Antibody side-chain swaps against a cyclic-di-AMP receptor

Target, the cyclic-di-AMP receptor from Bacillota: MKFIVAVVEDDISHDITKLLAVKKIRCTKISSTGGALKKGNSTLIIGFKDEQLDEILKIFKDISENRLKEPDDKKSYNANVFVLNMEKSESF

Starting antibody Fv: VH: QVQLKESGPGLVAPSQSLSITCTVSGFSLTSYGVHWVRQPPGKGLEWLGVIWDKGGTNYNSALMSRVSISKDNSKSQVFLKMKSLQTDDTAMYYCARLLIHASRDDDDGSYWGQGTSVTVSS VL: QAVVTQESALTTSPGETVTLTCRSSTGGEYAHPYDNWVQEKPDHLFTGLIGGLFDRTPGVPARFSGSLIGDKAALTITGAQTEDEAIYFCALTLKNLVVFGGGTKLTVL

The predicted pose of the binder on its target:
Amino acid sequence: MKFIVAVVEDDISHDITKLLAVKKIRCTKISSTGGALKKGNSTLIIGFKDEQLDEILKIFKDISENRLKEPDDKKSYNANVFVLNMEKSESF
Amino acid sequence: QVQLKESGPGLVAPSQSLSITCTVSGFSLTSYGVHWVRQPPGKGLEWLGVIWDKGGTNYNSALMSRVSISKDNSKSQVFLKMKSLQTDDTAMYYCARLLIHASRDDDDGSYWGQGTSVTVSS
Amino acid sequence: QAVVTQESALTTSPGETVTLTCRSSTGGEYAHPYDNWVQEKPDHLFTGLIGGLFDRTPGVPARFSGSLIGDKAALTITGAQTEDEAIYFCALTLKNLVVFGGGTKLTVL
Repeated sequence: MKFIVAVVEDDISHDITKLLAVKKIRCTKISSTGGALKKGNSTLIIGFKDEQLDEILKIFKDISENRLKEPDDKKSYNANVFVLNMEKSESF
Repeated sequence: QVQLKESGPGLVAPSQSLSITCTVSGFSLTSYGVHWVRQPPGKGLEWLGVIWDKGGTNYNSALMSRVSISKDNSKSQVFLKMKSLQTDDTAMYYCARLLIHASRDDDDGSYWGQGTSVTVSS
Repeated sequence: QAVVTQESALTTSPGETVTLTCRSSTGGEYAHPYDNWVQEKPDHLFTGLIGGLFDRTPGVPARFSGSLIGDKAALTITGAQTEDEAIYFCALTLKNLVVFGGGTKLTVL
């Protein structure tokens, strides 16, 4: 079983979660901050079936690469995506 | 109600410069970007660029050497300037507020001005 | 270099459902998540119909809806009316550019 942890700029986190919901892909948003930078990030946890991985990565890629955004001179990624193995999960 | 209205010169001689003013109402230029689009006679739409709420700009790469967009937030005005006009720059010119991300509480659609006709002719 | 392709013309009848499509040459279902649909009526009157991720502009009739169908953006008119006869343009965002399709002439008869 695998899951995704993604750290996304707040600018696009809403767009990503809305598109995942349209595709009926479960996504949990947990808040995170950029600390002293003030520019916030959101952390998304995405559970998925193995065959959905390529689709989810394409959503992140397409939104990150195809969006029109105001220019800035910072060299930062729109999203950092980590695909992780789930060793164990329990519900109570 | 969101409104945009263009005002331009109508007729421009070749090699001269074009200036068009977009006056907006019903929203603040400090909260929304404004786009410029043109439509040559009998043809489709061509995006020229955008000026963002914070004053940054993006331009159509094919035209960026000739196009400049600026604004005056306090007057609710956005300005399009193009230099070195030729007859194929003859078109209807529009300003628009486009929704280019998923909507949020204050984002409620895409709105177009009525357009202004520009003819480039001797 | 991306080209945005639309049907050049479609014909429908009042009360029918019609779907217009919009596709970039780069392909992919999610290549262009920020679809704008705009209606052009005579005398160069443009009305923004759909923007963002399928969000209808306030005041636009509910018969207009946006969606994705495969690798295409889609505008569906459910129960077309004679006043819907117009030219419809889509616009896709493509890496710091907005690219318009060639437009679809919709005839309602």

The site is mostly helical, including Asp15, Lys18, Leu19, Ile63 and Asn66, and extends into a loop from Arg67 to Pro71. Antibody residues carry H: (heavy) or L: (light), target residues have no prefix, and numbering is sequential along each chain. All structures and binding effects here are model predictions, and experiments might show otherwise.

1. The first mutant is H:p.Val50Ala, in CDR-H2, where valine grazes Leu68. Predicted binding is essentially unchanged. Alanine makes no steady target contact, suggesting that the valine's touch contributes little. The starting design stays.

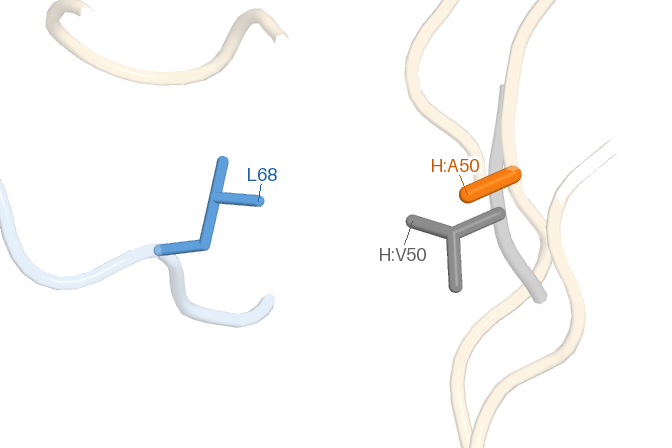
H:p.Val50Ala beside Leu68, with the old side chain gray, the new one orange and the target blue. The close-ups each come from a single predicted structure, whose polar contacts are dashed; a bond that most other predictions lack is treated as absent in the text.

2. In CDR-H3, H:p.Ile100Leu replaces an isoleucine packed against Leu68. The predicted effect is neutral, and the swap is not kept. Leucine covers the same residue, so either branching pattern seems to suit this hydrophobic contact.

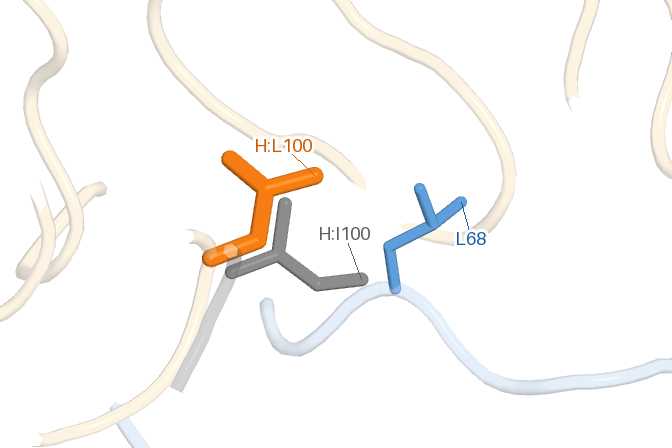
H:p.Ile100Leu next to Leu68.

3. L:p.Glu29Leu removes a CDR-L1 glutamate that forms a salt bridge with Lys23. The mutant ties with the starting design in silico and is set aside. Leucine rests against Lys58 instead. Either the new packing offsets the lost charge pair, or neither matters much.

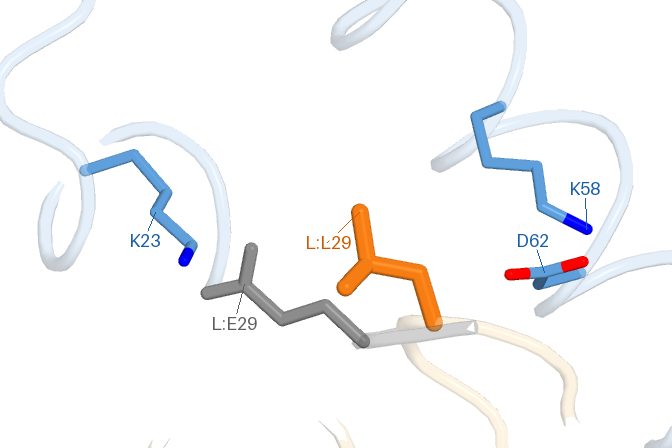
L:p.Glu29Leu with Lys23, Lys58 and Asp62.

4. L:p.Val98Pro alters a CDR-L3 valine that only brushes Leu68. The swap is predicted to diminish binding and is dropped. The complex cannot be modelled reliably, so its contacts are unknown. Proline restricts the backbone and lacks an amide hydrogen, which may distort the loop.

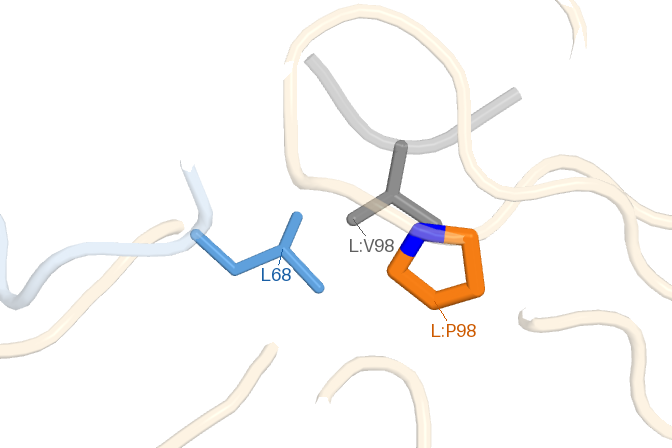
L:p.Val98Pro near Leu68.

5. H:p.Thr57Leu changes a CDR-H2 threonine in marginal contact with Pro71. Computed binding stays level, so threonine remains. Leucine is just as marginal, suggesting that extra hydrophobic bulk finds little to cover here.

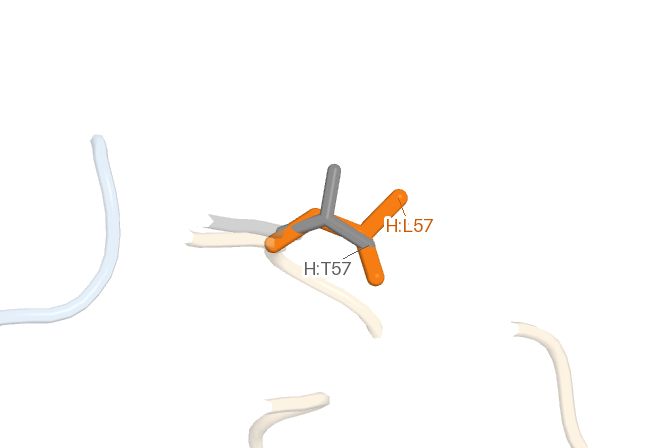
H:p.Thr57Leu, with no target residue close enough to be drawn.

6. In CDR-L3, L:p.Leu94Ser replaces a leucine that skims Asn66. There is no appreciable predicted effect, and the swap is not adopted. Serine has no steady contact, and neighboring L:Lys95 loses its backbone hydrogen bond to Asn66. Both interactions appear dispensable.

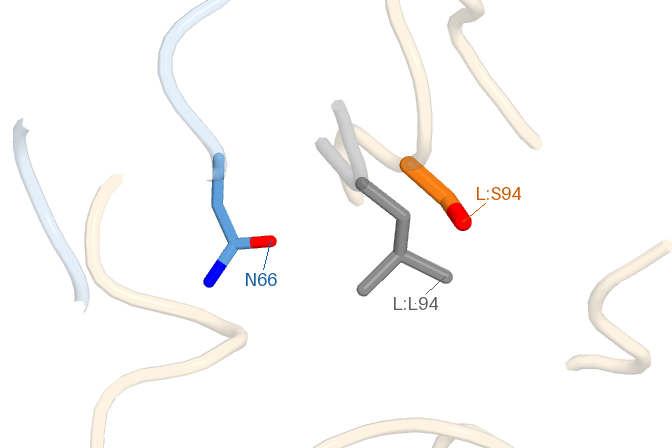
L:p.Leu94Ser beside Asn66.

7. H:p.Trp52Tyr exchanges the CDR-H2 tryptophan lying against Leu68, Lys69 and Glu70. This mutant outperforms the starting design in silico and becomes the best design so far. Tyrosine keeps all three contacts, adds Pro71 and hydrogen-bonds to the Lys69 backbone. Elsewhere, L:Phe54 gains contact with Val22. A single ring may fit the target loop better than the bulkier indole.

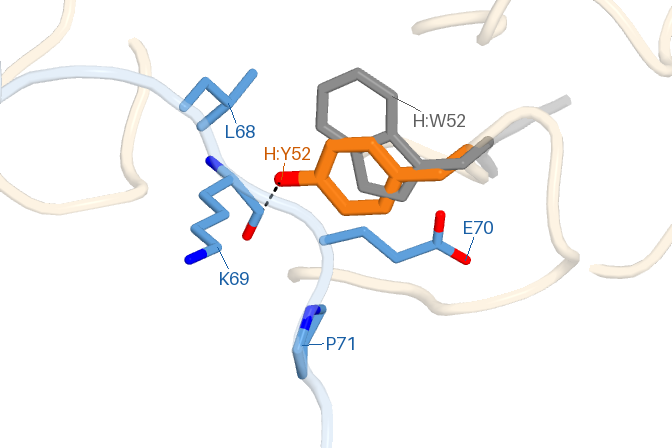
H:p.Trp52Tyr with Leu68, Lys69, Glu70 and Pro71.

8. L:p.Thr93Asn replaces a CDR-L3 threonine that now packs against Arg67 and Leu68. The predicted effect is negative, so threonine stays. Asparagine touches Asn66 instead, and H:Tyr52 loses Pro71. The more polar amide is probably a poor substitute for threonine's methyl group beside Leu68.

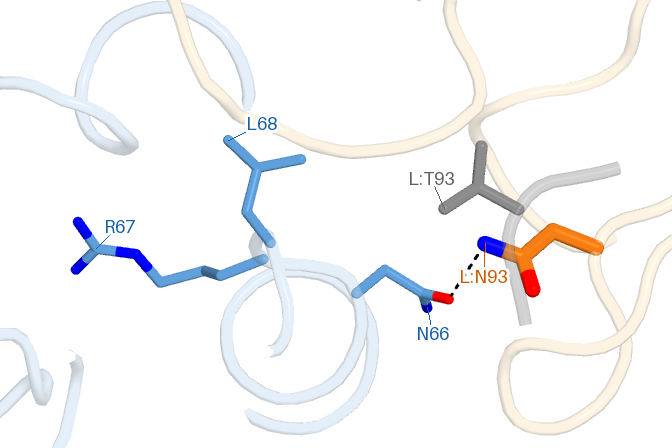
L:p.Thr93Asn with Asn66, Arg67 and Leu68.

9. L:p.Phe54Gly removes the CDR-L2 ring that rests on Val22. The mutant underperforms severely in silico and is discarded. Glycine makes no steady contact, L:Tyr30 loses Lys58, and H:Gly55 loses its backbone hydrogen bond to Glu70. The Val22 contact alone hardly explains so large a drop; glycine may also loosen the antibody's loop.

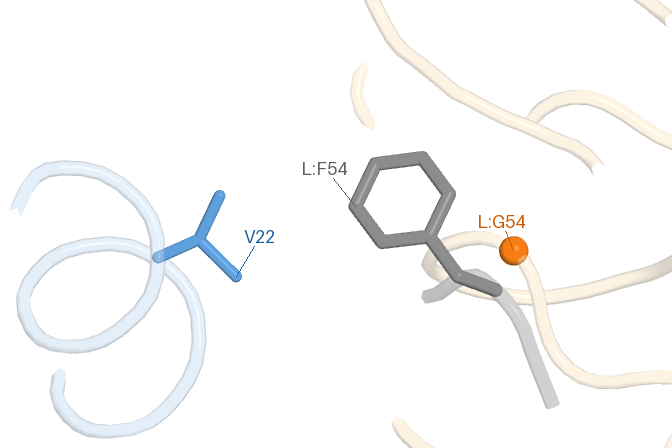
L:p.Phe54Gly near Val22.

10. H:p.Tyr52Phe deletes the hydroxyl from the tyrosine that spans Leu68 to Pro71 and hydrogen-bonds to the Lys69 backbone. Predicted binding matches that of the best design so far, which keeps its tyrosine. Phenylalanine retains all four packing partners without the hydrogen bond. Ring shape, more than the hydroxyl, therefore seems to explain the advantage over tryptophan.

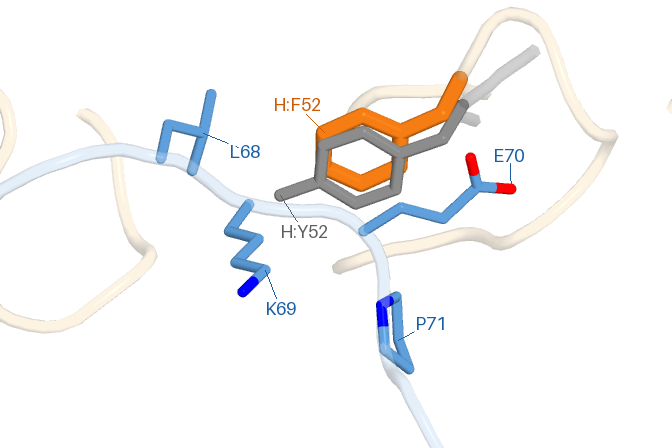
H:p.Tyr52Phe with Leu68, Lys69, Glu70 and Pro71.

11. In CDR-H1, H:p.Tyr32's neighbor along the chain is changed by H:p.His35Ile; this histidine lightly touches Leu68. The swap is predicted to diminish binding and is rejected. Isoleucine has no steady target contact. So faint a lost touch explains little, but this position typically lies near the heavy-light interface, where histidine may support the loops.

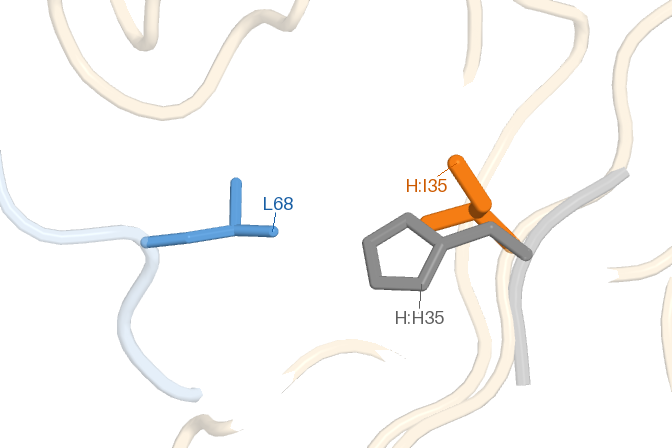
H:p.His35Ile near Leu68.

12. H:p.Asn58Pro replaces a CDR-H2 asparagine that now just grazes Leu68, Lys69 and Pro71. The mutant underperforms in silico and is dropped. Proline holds none of these contacts steadily, and the H:Gly55 backbone bond to Glu70 disappears. Neutral mutants also lose that bond, so backbone strain from proline is the likelier cause.

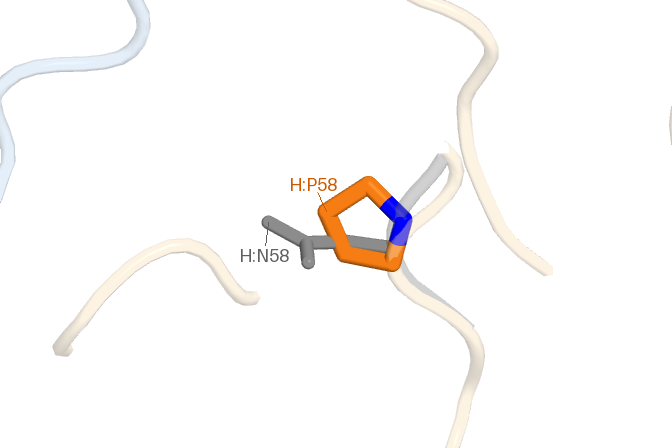
H:p.Asn58Pro, with the old binder laid onto the new pose and no target residue close enough to be drawn.

13. L:p.Pro33Ile changes a CDR-L1 proline currently packed against Asp62. The swap is predicted to boost binding and joins H:Tyr52 in the best design so far. Isoleucine reaches Leu19 and Ile63, a hydrophobic pair that probably suits it well. CDR-H3 also adjusts: H:His101 hydrogen-bonds to Asp15, and H:Arg104 trades a bond to the Asp11 backbone for packing against His14. L:Phe54 leaves Val22, so that contact appears inessential.

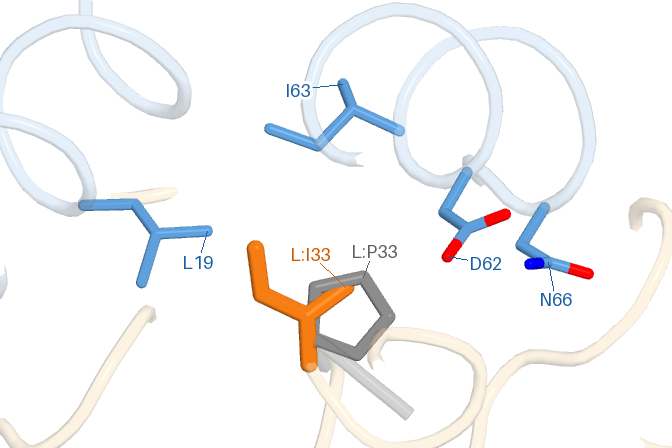
L:p.Pro33Ile with Leu19, Asp62, Ile63 and Asn66.

14. H:p.Gly56Lys adds a long, positive side chain to a CDR-H2 glycine whose backbone hydrogen-bonds to Glu70. The predicted effect is strongly negative, and glycine stays. Lysine lies against Glu70 without forming a salt bridge, and the backbone bond is gone. H:Tyr52 loses Leu68 and its bond to Lys69, while at Asp15 an H:Arg104 salt bridge replaces the H:His101 hydrogen bond. The turn probably needs glycine's small size or backbone freedom.

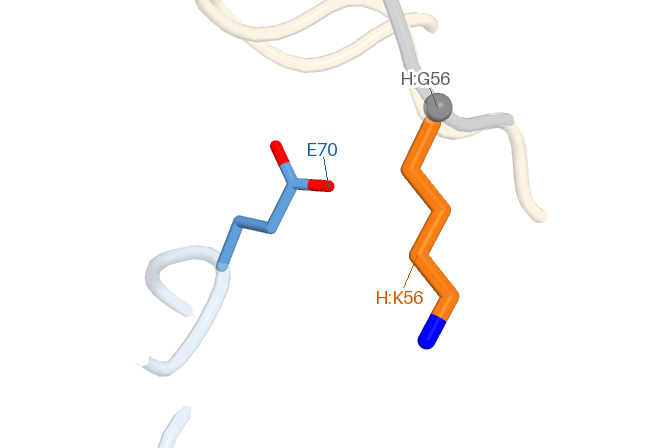
H:p.Gly56Lys beside Glu70, with the old binder laid onto the new pose.

15. L:p.Leu53Tyr enlarges a CDR-L2 leucine that packs against Lys18. The mutant falls far short of the best design so far in silico and is discarded. Tyrosine keeps Lys18, packs against Asp15 and hydrogen-bonds to both its side chain and backbone. However, H:His101 no longer packs against Asp15, and H:Ser103 and H:Arg104 lose their contacts with His14. The ring apparently crowds out CDR-H3, costing more than its new bonds supply.

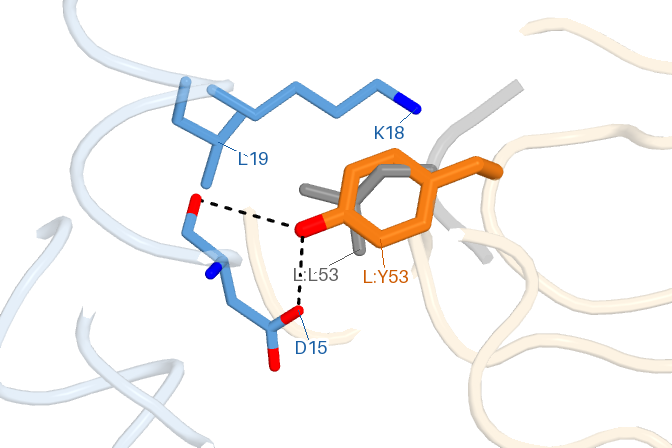
L:p.Leu53Tyr with Asp15, Lys18 and Leu19.

The best design overall carries H:p.Trp52Tyr and L:p.Pro33Ile. It greatly outperforms the starting design in silico, although confidence in its modelled interface is only moderate.

Final design: VH: QVQLKESGPGLVAPSQSLSITCTVSGFSLTSYGVHWVRQPPGKGLEWLGVIYDKGGTNYNSALMSRVSISKDNSKSQVFLKMKSLQTDDTAMYYCARLLIHASRDDDDGSYWGQGTSVTVSS VL: QAVVTQESALTTSPGETVTLTCRSSTGGEYAHIYDNWVQEKPDHLFTGLIGGLFDRTPGVPARFSGSLIGDKAALTITGAQTEDEAIYFCALTLKNLVVFGGGTKLTVL

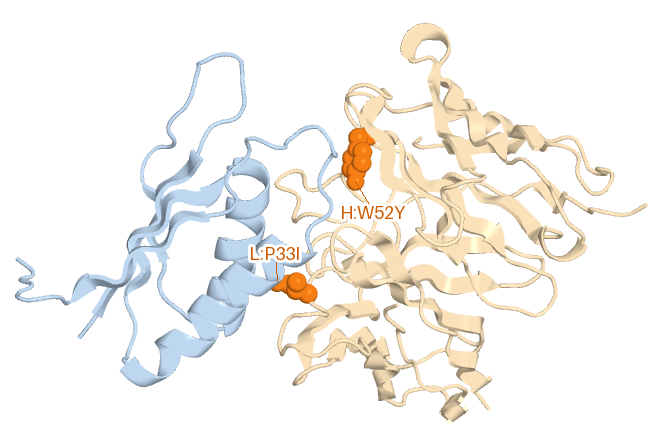
The final complex, with the target pale blue, the binder pale orange and the side chains that differ from the start as orange spheres.

On the target's Arg67 to Pro71 loop, the predictions favor a single aromatic ring, tyrosine or phenylalanine, at H:52, isoleucine or leucine at H:100, and threonine at L:93. They also favor glycine at H:56, whose backbone meets Glu70. On the helices, they favor a branched hydrophobic side chain at L:33 to reach Leu19 and Ile63, and leucine at L:53, which leaves CDR-H3 room at His14 and Asp15. L:Tyr30 and L:Tyr34 add packing and hydrogen bonds to Glu55 and Asp15, respectively, though neither is varied here.

The swaps to avoid, by these predictions, are proline at H:58 or L:98, lysine at H:56, tyrosine at L:53, asparagine at L:93, glycine at L:54 and isoleucine at H:35. Overall, the modelled site favors well-fitted packing and undisturbed loops over additional hydrogen bonds.